# Fitting an antibody Fv to a high-potential iron-sulfur protein

The site on this high-potential iron-sulfur protein from Oceanospirillum mixes aliphatic side chains with polar groups and loop backbone. A binder must cover the greasy surface while replacing the hydrogen bonds that buried polar atoms would otherwise make with water. All structures and outcomes here come from structure prediction, and no binding has been measured.

Target: MLLACTAPTIPFISSPVLAAFPVLKERDSAARALHYKADVRDVRHPKYQSGQNCANCQLFNFIDNGCVLFSSNSVSPNGWCQAWVKKV

Starting Fv: VH: EVQLQQPGPVLVKPGASVRMSCKASGYTFTSYNMNWVKQSHGKSLEWIGIINPGRGYTKYNQKFKGKATLTVDTSSSTAYMELNSLTSEDSAVYYCTRLILDSGGDIGLVYWGQGTSVTVSS VL: DVVLTQTPLSLPVNIGDQASISCKSTKSELESGSAGLIDWYLQKPGQSPQLLIYLDSNRASGVPDRFSGSGSGTDFTLKISRVEAEDLGVYYCFQLGAQFTFGSGTKLEIK

The two are predicted to dock like this:
Amino acid sequence: MLLACTAPTIPFISSPVLAAFPVLKERDSAARALHYKADVRDVRHPKYQSGQNCANCQLFNFIDNGCVLFSSNSVSPNGWCQAWVKKV
Amino acid sequence: EVQLQQPGPVLVKPGASVRMSCKASGYTFTSYNMNWVKQSHGKSLEWIGIINPGRGYTKYNQKFKGKATLTVDTSSSTAYMELNSLTSEDSAVYYCTRLILDSGGDIGLVYWGQGTSVTVSS
Amino acid sequence: DVVLTQTPLSLPVNIGDQASISCKSTKSELESGSAGLIDWYLQKPGQSPQLLIYLDSNRASGVPDRFSGSGSGTDFTLKISRVEAEDLGVYYCFQLGAQFTFGSGTKLEIK
């Protein structure tokens, strides 16, 4: 004899969900302005120095991959742009 | 045309707080970061902080942490700065200014409000 | 901490003179691995600052070609080839990025 237990279905009340920032694309206007690359291996900019990336930049927010300069986007942690400054 | 409208001069007493506005028009408010800049009488410009209007994400100059609080109201396209525990050293003109990062145009603090003069006087 | 030091603090000139303003950042910026992204602003008497030069050397829209910016590393220069009366005011360099720092300012005065 199988007992089927059906839990009462509670209506799910949608909470506002904070949308993730869309990932910055290299062709986006702000990205081109700062010579952003999503991968440091593609960087050819004269100011680039080996070892720099978004993940070790002062402007980077590890929690959401945000960047202070890119108002509406997340950035690639292994990316780079001309505004890079060492995290202290 | 882009405009950043700031209120006129205010006189406040020491120890009080003041909140000043920067009403933006002529562009998509959430697409550009807003900066605040202090200019004491006859002195250099000091960057206070930057706010991302889409998330409210902020970064402050270390000198202004605990003194200034930046917020936005995206429904009214308005940025705000609150200064607390006012002293005479807070007497200054305060500008809002929009950071532009377009590859086809100027890059930097291109649009400035006219400034709000704050005078802290006993 | 990064400091932008401008020299001179006051620059008296005659109309038609060449003017040169220096902006230097501290050595600690070199230790951080990056420098540059210098803007130049002019604040005329009674006005808000206005952008003259961005990203070291690019003239902003409407800025006359007598203004030029140059430099690299920690040393940056704004030059005015022939000073005109409307060039009066205080010039500021500004570092875009994590420092977000204005220079000390240089007051251009006509003798």

Binder residues are marked HC (heavy chain) or LC (light chain) and numbered sequentially along each chain; unmarked residues belong to the target. Each step is compared with the parent, the best design so far.

## The heavy chain around Val68 and Ser71

Step 1 changes HC Asn33 to Ser in CDR-H1, with HC Asn52 to Ser and HC Tyr57 to Glu in CDR-H2, and predicted binding is improved. Both serines give up the asparagines' hydrogen bonds to Ser71, but HC Ser52 and HC Glu57 now join HC residue 33 in bonding to the Val68 backbone. HC Gly54 gains a bond to Ser71, and HC Arg55 to the Cys67 backbone. Smaller side chains may let the loops settle closer, although no single change can be credited. All three are carried forward.

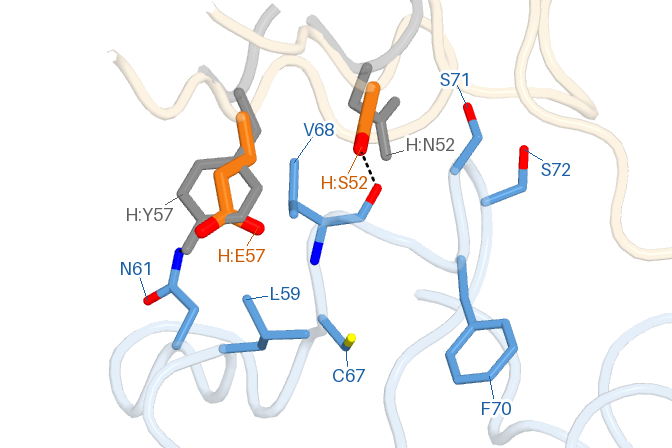
HC Tyr57 to Glu and HC Asn52 to Ser near Asn61, Val68 and Ser71, with old side chains gray, new ones orange and target residues blue. The close-ups each come from a single predicted structure, whose polar contacts are dashed; only those that persist from model to model count as bonds in the text.

In step 2, HC Gly54 to Thr is predicted to be harmful. Threonine reaches Phe21 and hydrogen-bonds to Ser71, but glycine's backbone bonds to Ser71 disappear, and HC Arg55 loses contacts with Gly66 and the Cys67 backbone. A branched residue probably distorts this part of CDR-H2, so glycine stays.

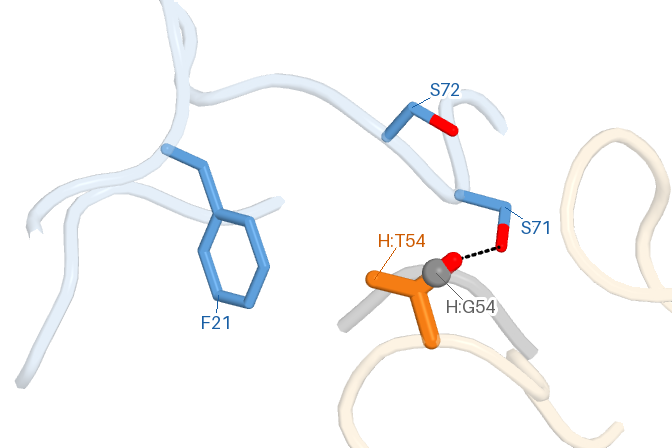
HC Gly54 to Thr beside Phe21, Ser71 and Ser72.

Step 3, HC Ser31 to Asp, leaves predicted binding unchanged. Either residue only grazes Ser71 and Ser72, so the added charge likely remains in water. The parent stands.

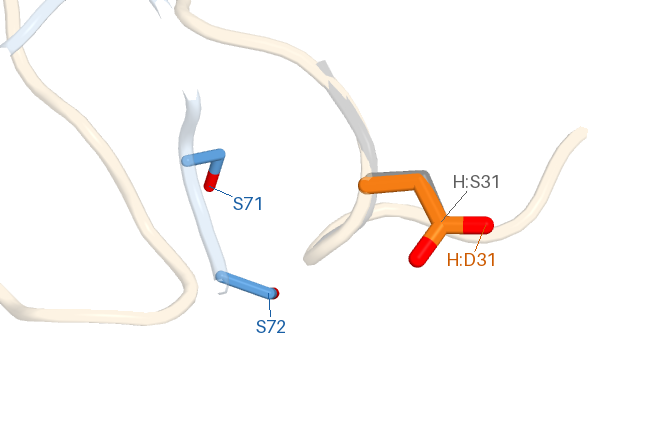
HC Ser31 to Asp near Ser71 and Ser72.

## The target's C-terminal stretch and the CDR3 loops

Step 4 changes HC nothing and LC Leu30 to Glu, which is predicted to be harmless. Neither side chain at this CDR-L1 position holds a lasting contact with the target, and the change is not kept.

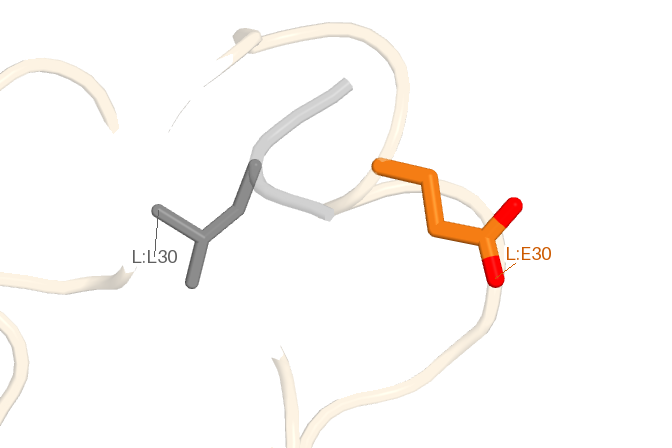
LC Leu30 to Glu, with the old binder overlaid on the new pose and no target residue close enough to draw.

With LC Ala98 to Arg in step 5, predicted binding is improved. This CDR-L3 residue keeps Gln58 and Val85 and trades Leu59 for Val88, while LC Ser34 comes to rest against Val85. Arginine gains no salt bridge, so its reach along the surface may matter more than charge pairing. This design becomes the parent.

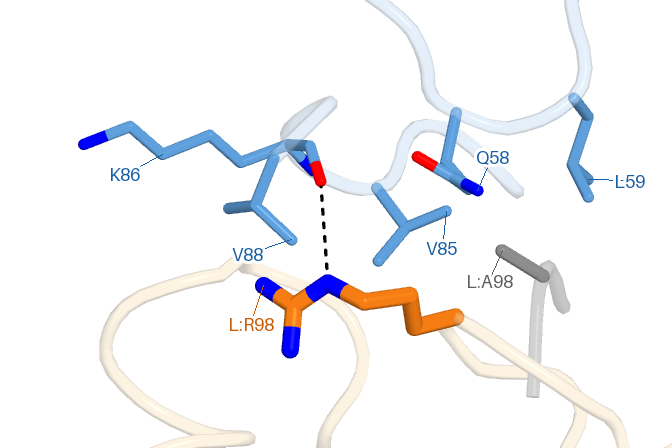
LC Ala98 to Arg among Gln58, Leu59, Val85 and Val88.

Step 6 combines HC Leu101 to Ile, LC Leu30 to Glu and LC Arg98 to Pro, and predicted binding is reduced. In CDR-H3, isoleucine retains Ala30, Leu34 and Leu69 but misses Phe70. Proline keeps only Val88, and HC Glu57 loses its bond to the Val68 backbone. Since LC Glu30 was tolerated alone, the other two changes are the likelier causes. None is kept.

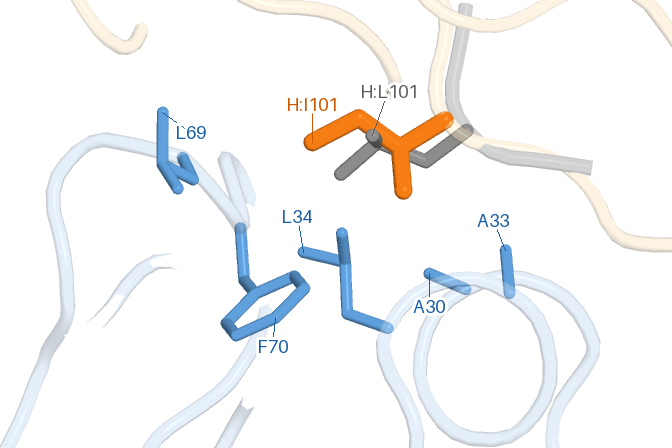
HC Leu101 to Ile against Ala30, Leu34, Leu69 and Phe70.

## CDR-L1 and the helix at Ser29

In step 7, LC Gly36 to Asn leaves predicted binding unchanged. A faint contact with Lys47 vanishes, and the hydrogen bond to the Lys86 backbone passes from LC Ser32 to LC Ser34. The loop seems able to rearrange at little cost, and the parent is retained.

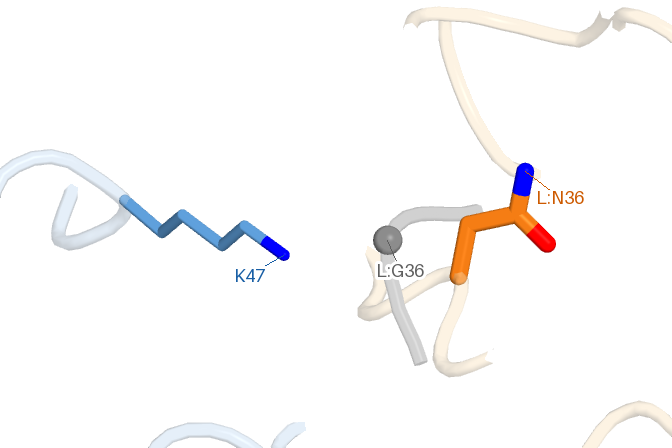
LC Gly36 to Asn near Lys47.

LC Ser32 to Glu, in step 8, is predicted to be harmless. Its backbone bond with Lys86 fades to a light touch, while LC Arg98 picks up contact with that lysine, perhaps in compensation. No salt bridge forms, and serine stays.

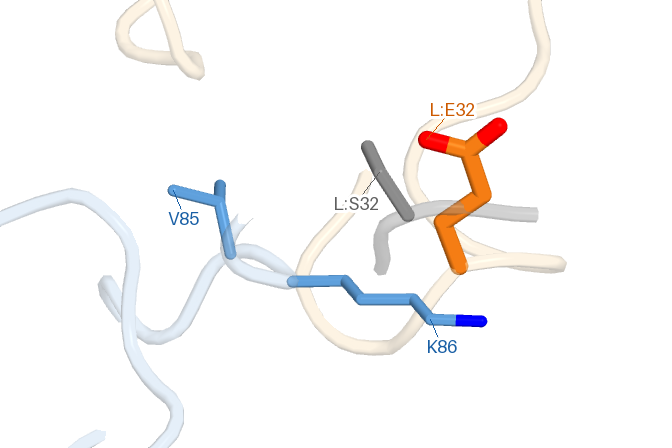
LC Ser32 to Glu beside Val85 and Lys86.

Step 9 changes HC Asp102 to Glu, and predicted binding is unchanged. The longer acid loses the hydrogen bond to Ser29 and merely brushes Ser29 and Ala33, suggesting that this bond contributes little. The parent remains.

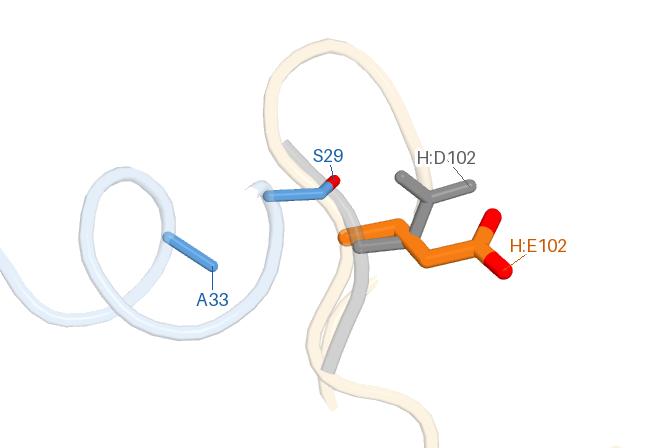
HC Asp102 to Glu near Ser29 and Ala33.

## Across both variable domains

Step 10 brings together LC Gly33 to Asn, LC Ala35 to Pro and LC Arg98 to Pro, a set predicted to be harmful. LC Asn33 meets Gln49 and LC Pro35 skims Lys47, but LC Pro98 again gives up Gln58 and Val85. The bonds from HC Glu57 to Val68 and from LC Ser32 to Lys86 also go. Lost reach or stiffer loops could be responsible, and the set is dropped.

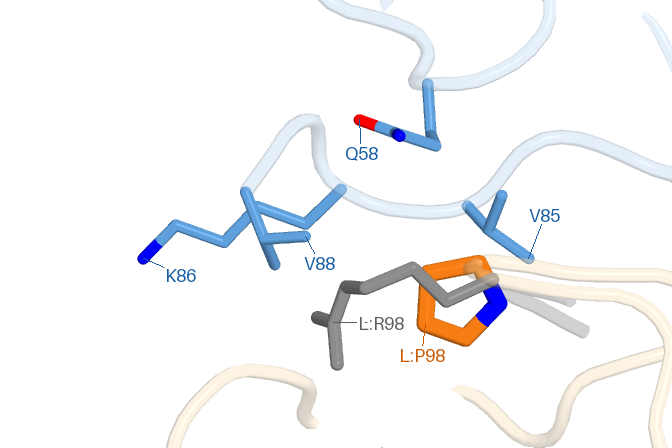
LC Arg98 to Pro near Gln58, Val85 and Val88.

Step 11 changes HC Ser33 to Asp, LC Leu37 to Thr and LC Leu55 to Met, and predicted binding is greatly reduced. Aspartate lies against Leu69 instead of bonding to the Val68 backbone, while CDR-H2 loses contacts from Ser71 through Asn73. Threonine keeps Gln82 but loses Ala83, and methionine in CDR-L2 remains peripheral. A carboxylate cannot donate a hydrogen bond as serine does and is costly to bury, making it a plausible but unisolated cause. The parent stands.

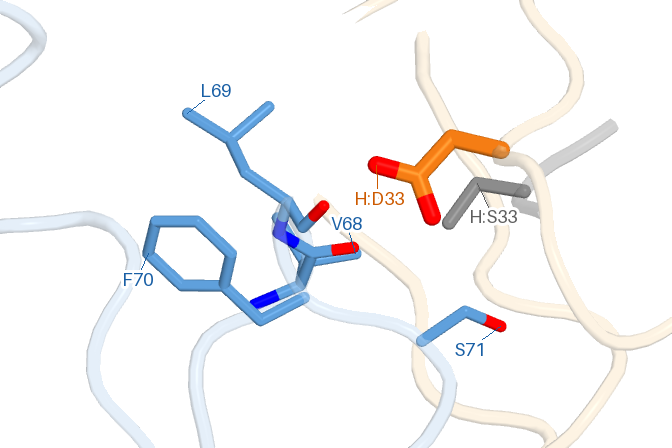
HC Ser33 to Asp beside Val68, Leu69 and Ser71.

In step 12, HC Ser31 to Pro, HC Ser33 to Asn and HC Pro53 to Arg together reduce predicted binding. HC Pro31 presses against Ser71 and Ser72, but neither the asparagine nor the arginine holds the target. The bond from HC residue 33 to Val68 is lost, as are backbone bonds from HC Thr30 and HC Gly54 to Ser71. The loops probably shift out of register, and the changes are discarded.

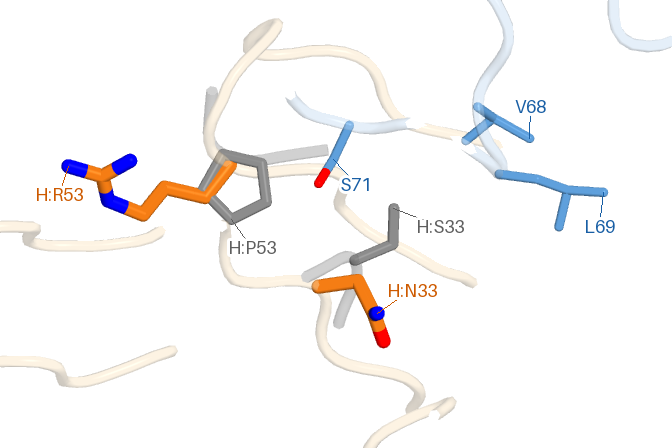
HC Pro53 to Arg and HC Ser33 to Asn near Val68, Leu69 and Ser71.

Step 13, comprising HC Leu101 to Arg, HC Ser103 to Tyr and LC Phe100 to Tyr, is predicted to be very harmful. Arginine abandons the hydrophobic patch of Ala30, Leu34, Leu69 and Phe70. HC Tyr103 loses serine's backbone bonds to Ser29 and its fit against Arg32 and Ala33, while LC Tyr100 scarcely reaches Leu69. Added charge and bulk likely disrupt a snug, largely nonpolar contact, though the blame cannot be divided. None is carried forward.

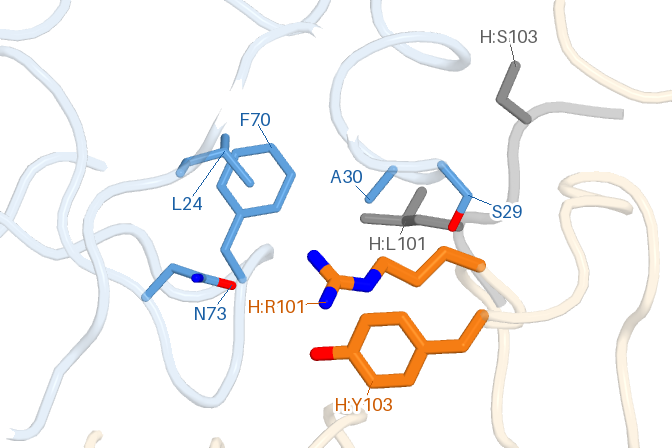
HC Ser103 to Tyr and HC Leu101 to Arg near Ser29, Ala30 and Phe70, with the old binder overlaid on the new pose.

With HC Ser31 to Asp, LC Ser34 to Glu and LC Arg98 to Met in step 14, predicted binding is reduced. HC Asp31 stays marginal, as it was alone, and LC Glu34 retains Val85. Methionine covers Val85 and Val88 but not Gln58, and the bonds from HC Glu57 to Val68 and LC Ser32 to Lys86 disappear. Arginine's polar tip may matter, though the added negative charge could also contribute. The parent is kept.

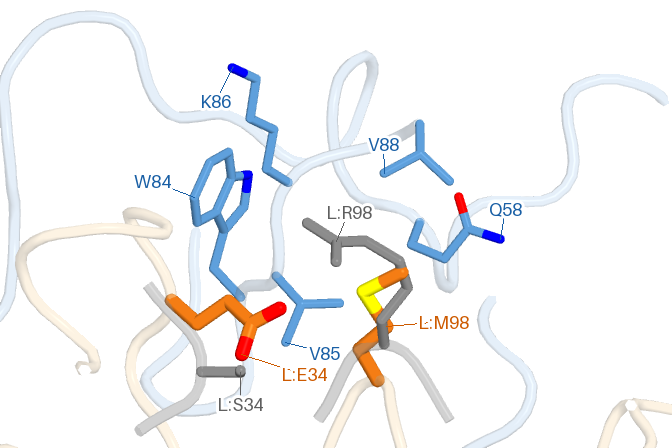
LC Arg98 to Met and LC Ser34 to Glu near Gln58, Val85 and Val88.

## The rim beside Ser71

Step 15 changes HC Tyr32 to Asn and is predicted to be harmless. Both residues only skim Ser71, so the aromatic ring appears to add little at the interface. Tyrosine stays.

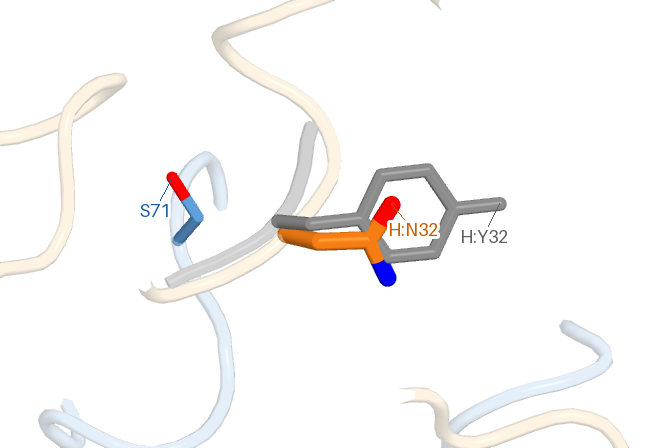
HC Tyr32 to Asn near Ser71.

For HC Pro53 to Ser, in step 16, predicted binding is unchanged. A slight contact with Ser71 becomes a backbone hydrogen bond, while HC Ser52 switches its bond from the Val68 backbone to that of Ser71. The exchange seems roughly even and is not adopted.

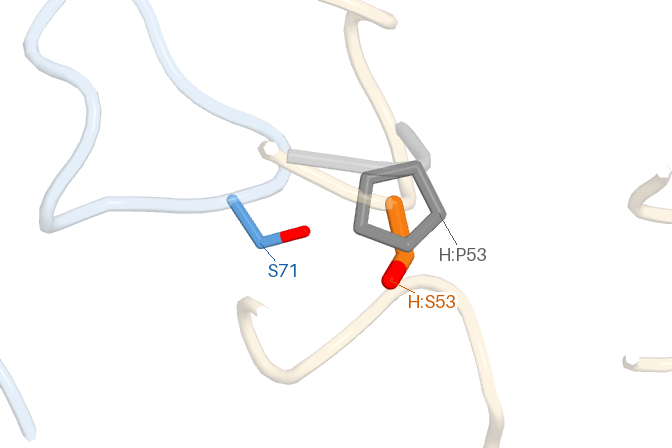
HC Pro53 to Ser beside Ser71.

## The whole interface

The best design comes from step 5 and carries HC Ser33, HC Ser52, HC Glu57 and LC Arg98. Its predicted binding is greatly improved over the start, and its interface is modelled with moderate confidence.

Final Fv: VH: EVQLQQPGPVLVKPGASVRMSCKASGYTFTSYSMNWVKQSHGKSLEWIGIISPGRGETKYNQKFKGKATLTVDTSSSTAYMELNSLTSEDSAVYYCTRLILDSGGDIGLVYWGQGTSVTVSS VL: DVVLTQTPLSLPVNIGDQASISCKSTKSELESGSAGLIDWYLQKPGQSPQLLIYLDSNRASGVPDRFSGSGSGTDFTLKISRVEAEDLGVYYCFQLGRQFTFGSGTKLEIK

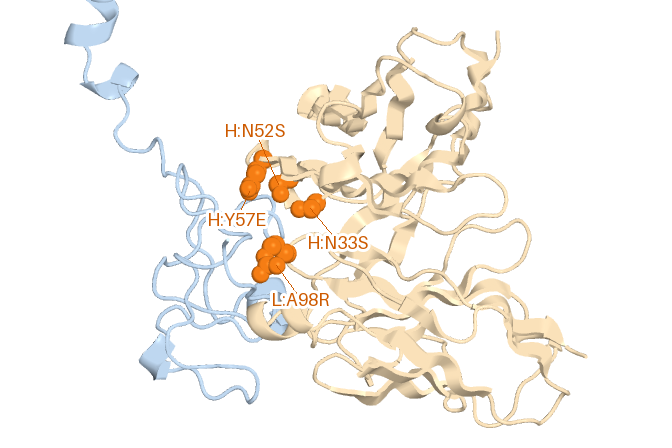
The final complex, with the target pale blue, the binder pale orange and side chains that differ from the start as orange spheres.

The predictions favor a binder that follows the target backbone from Cys67 to Asn73 closely. That means small hydroxyl side chains at HC 33 and HC 52, tested only together with HC Glu57, and glycine at HC 54. Alongside them, HC Arg55, never varied, bonds to the loop backbone and forms a salt bridge with Asp64. The patch around Leu69 appears to suit nonpolar HC Leu101 and LC Phe100, with compact HC Ser103 against the helix. At LC 98, arginine is the only residue tried that spans Gln58, Val85 and Val88.

The predictions disfavor threonine at HC 54 and, on the evidence of combined changes, aspartate or asparagine at HC 33, charge at HC 101, bulk at HC 103, and proline or methionine at LC 98. Single acidic replacements around the rim are tolerated but bring no predicted gain.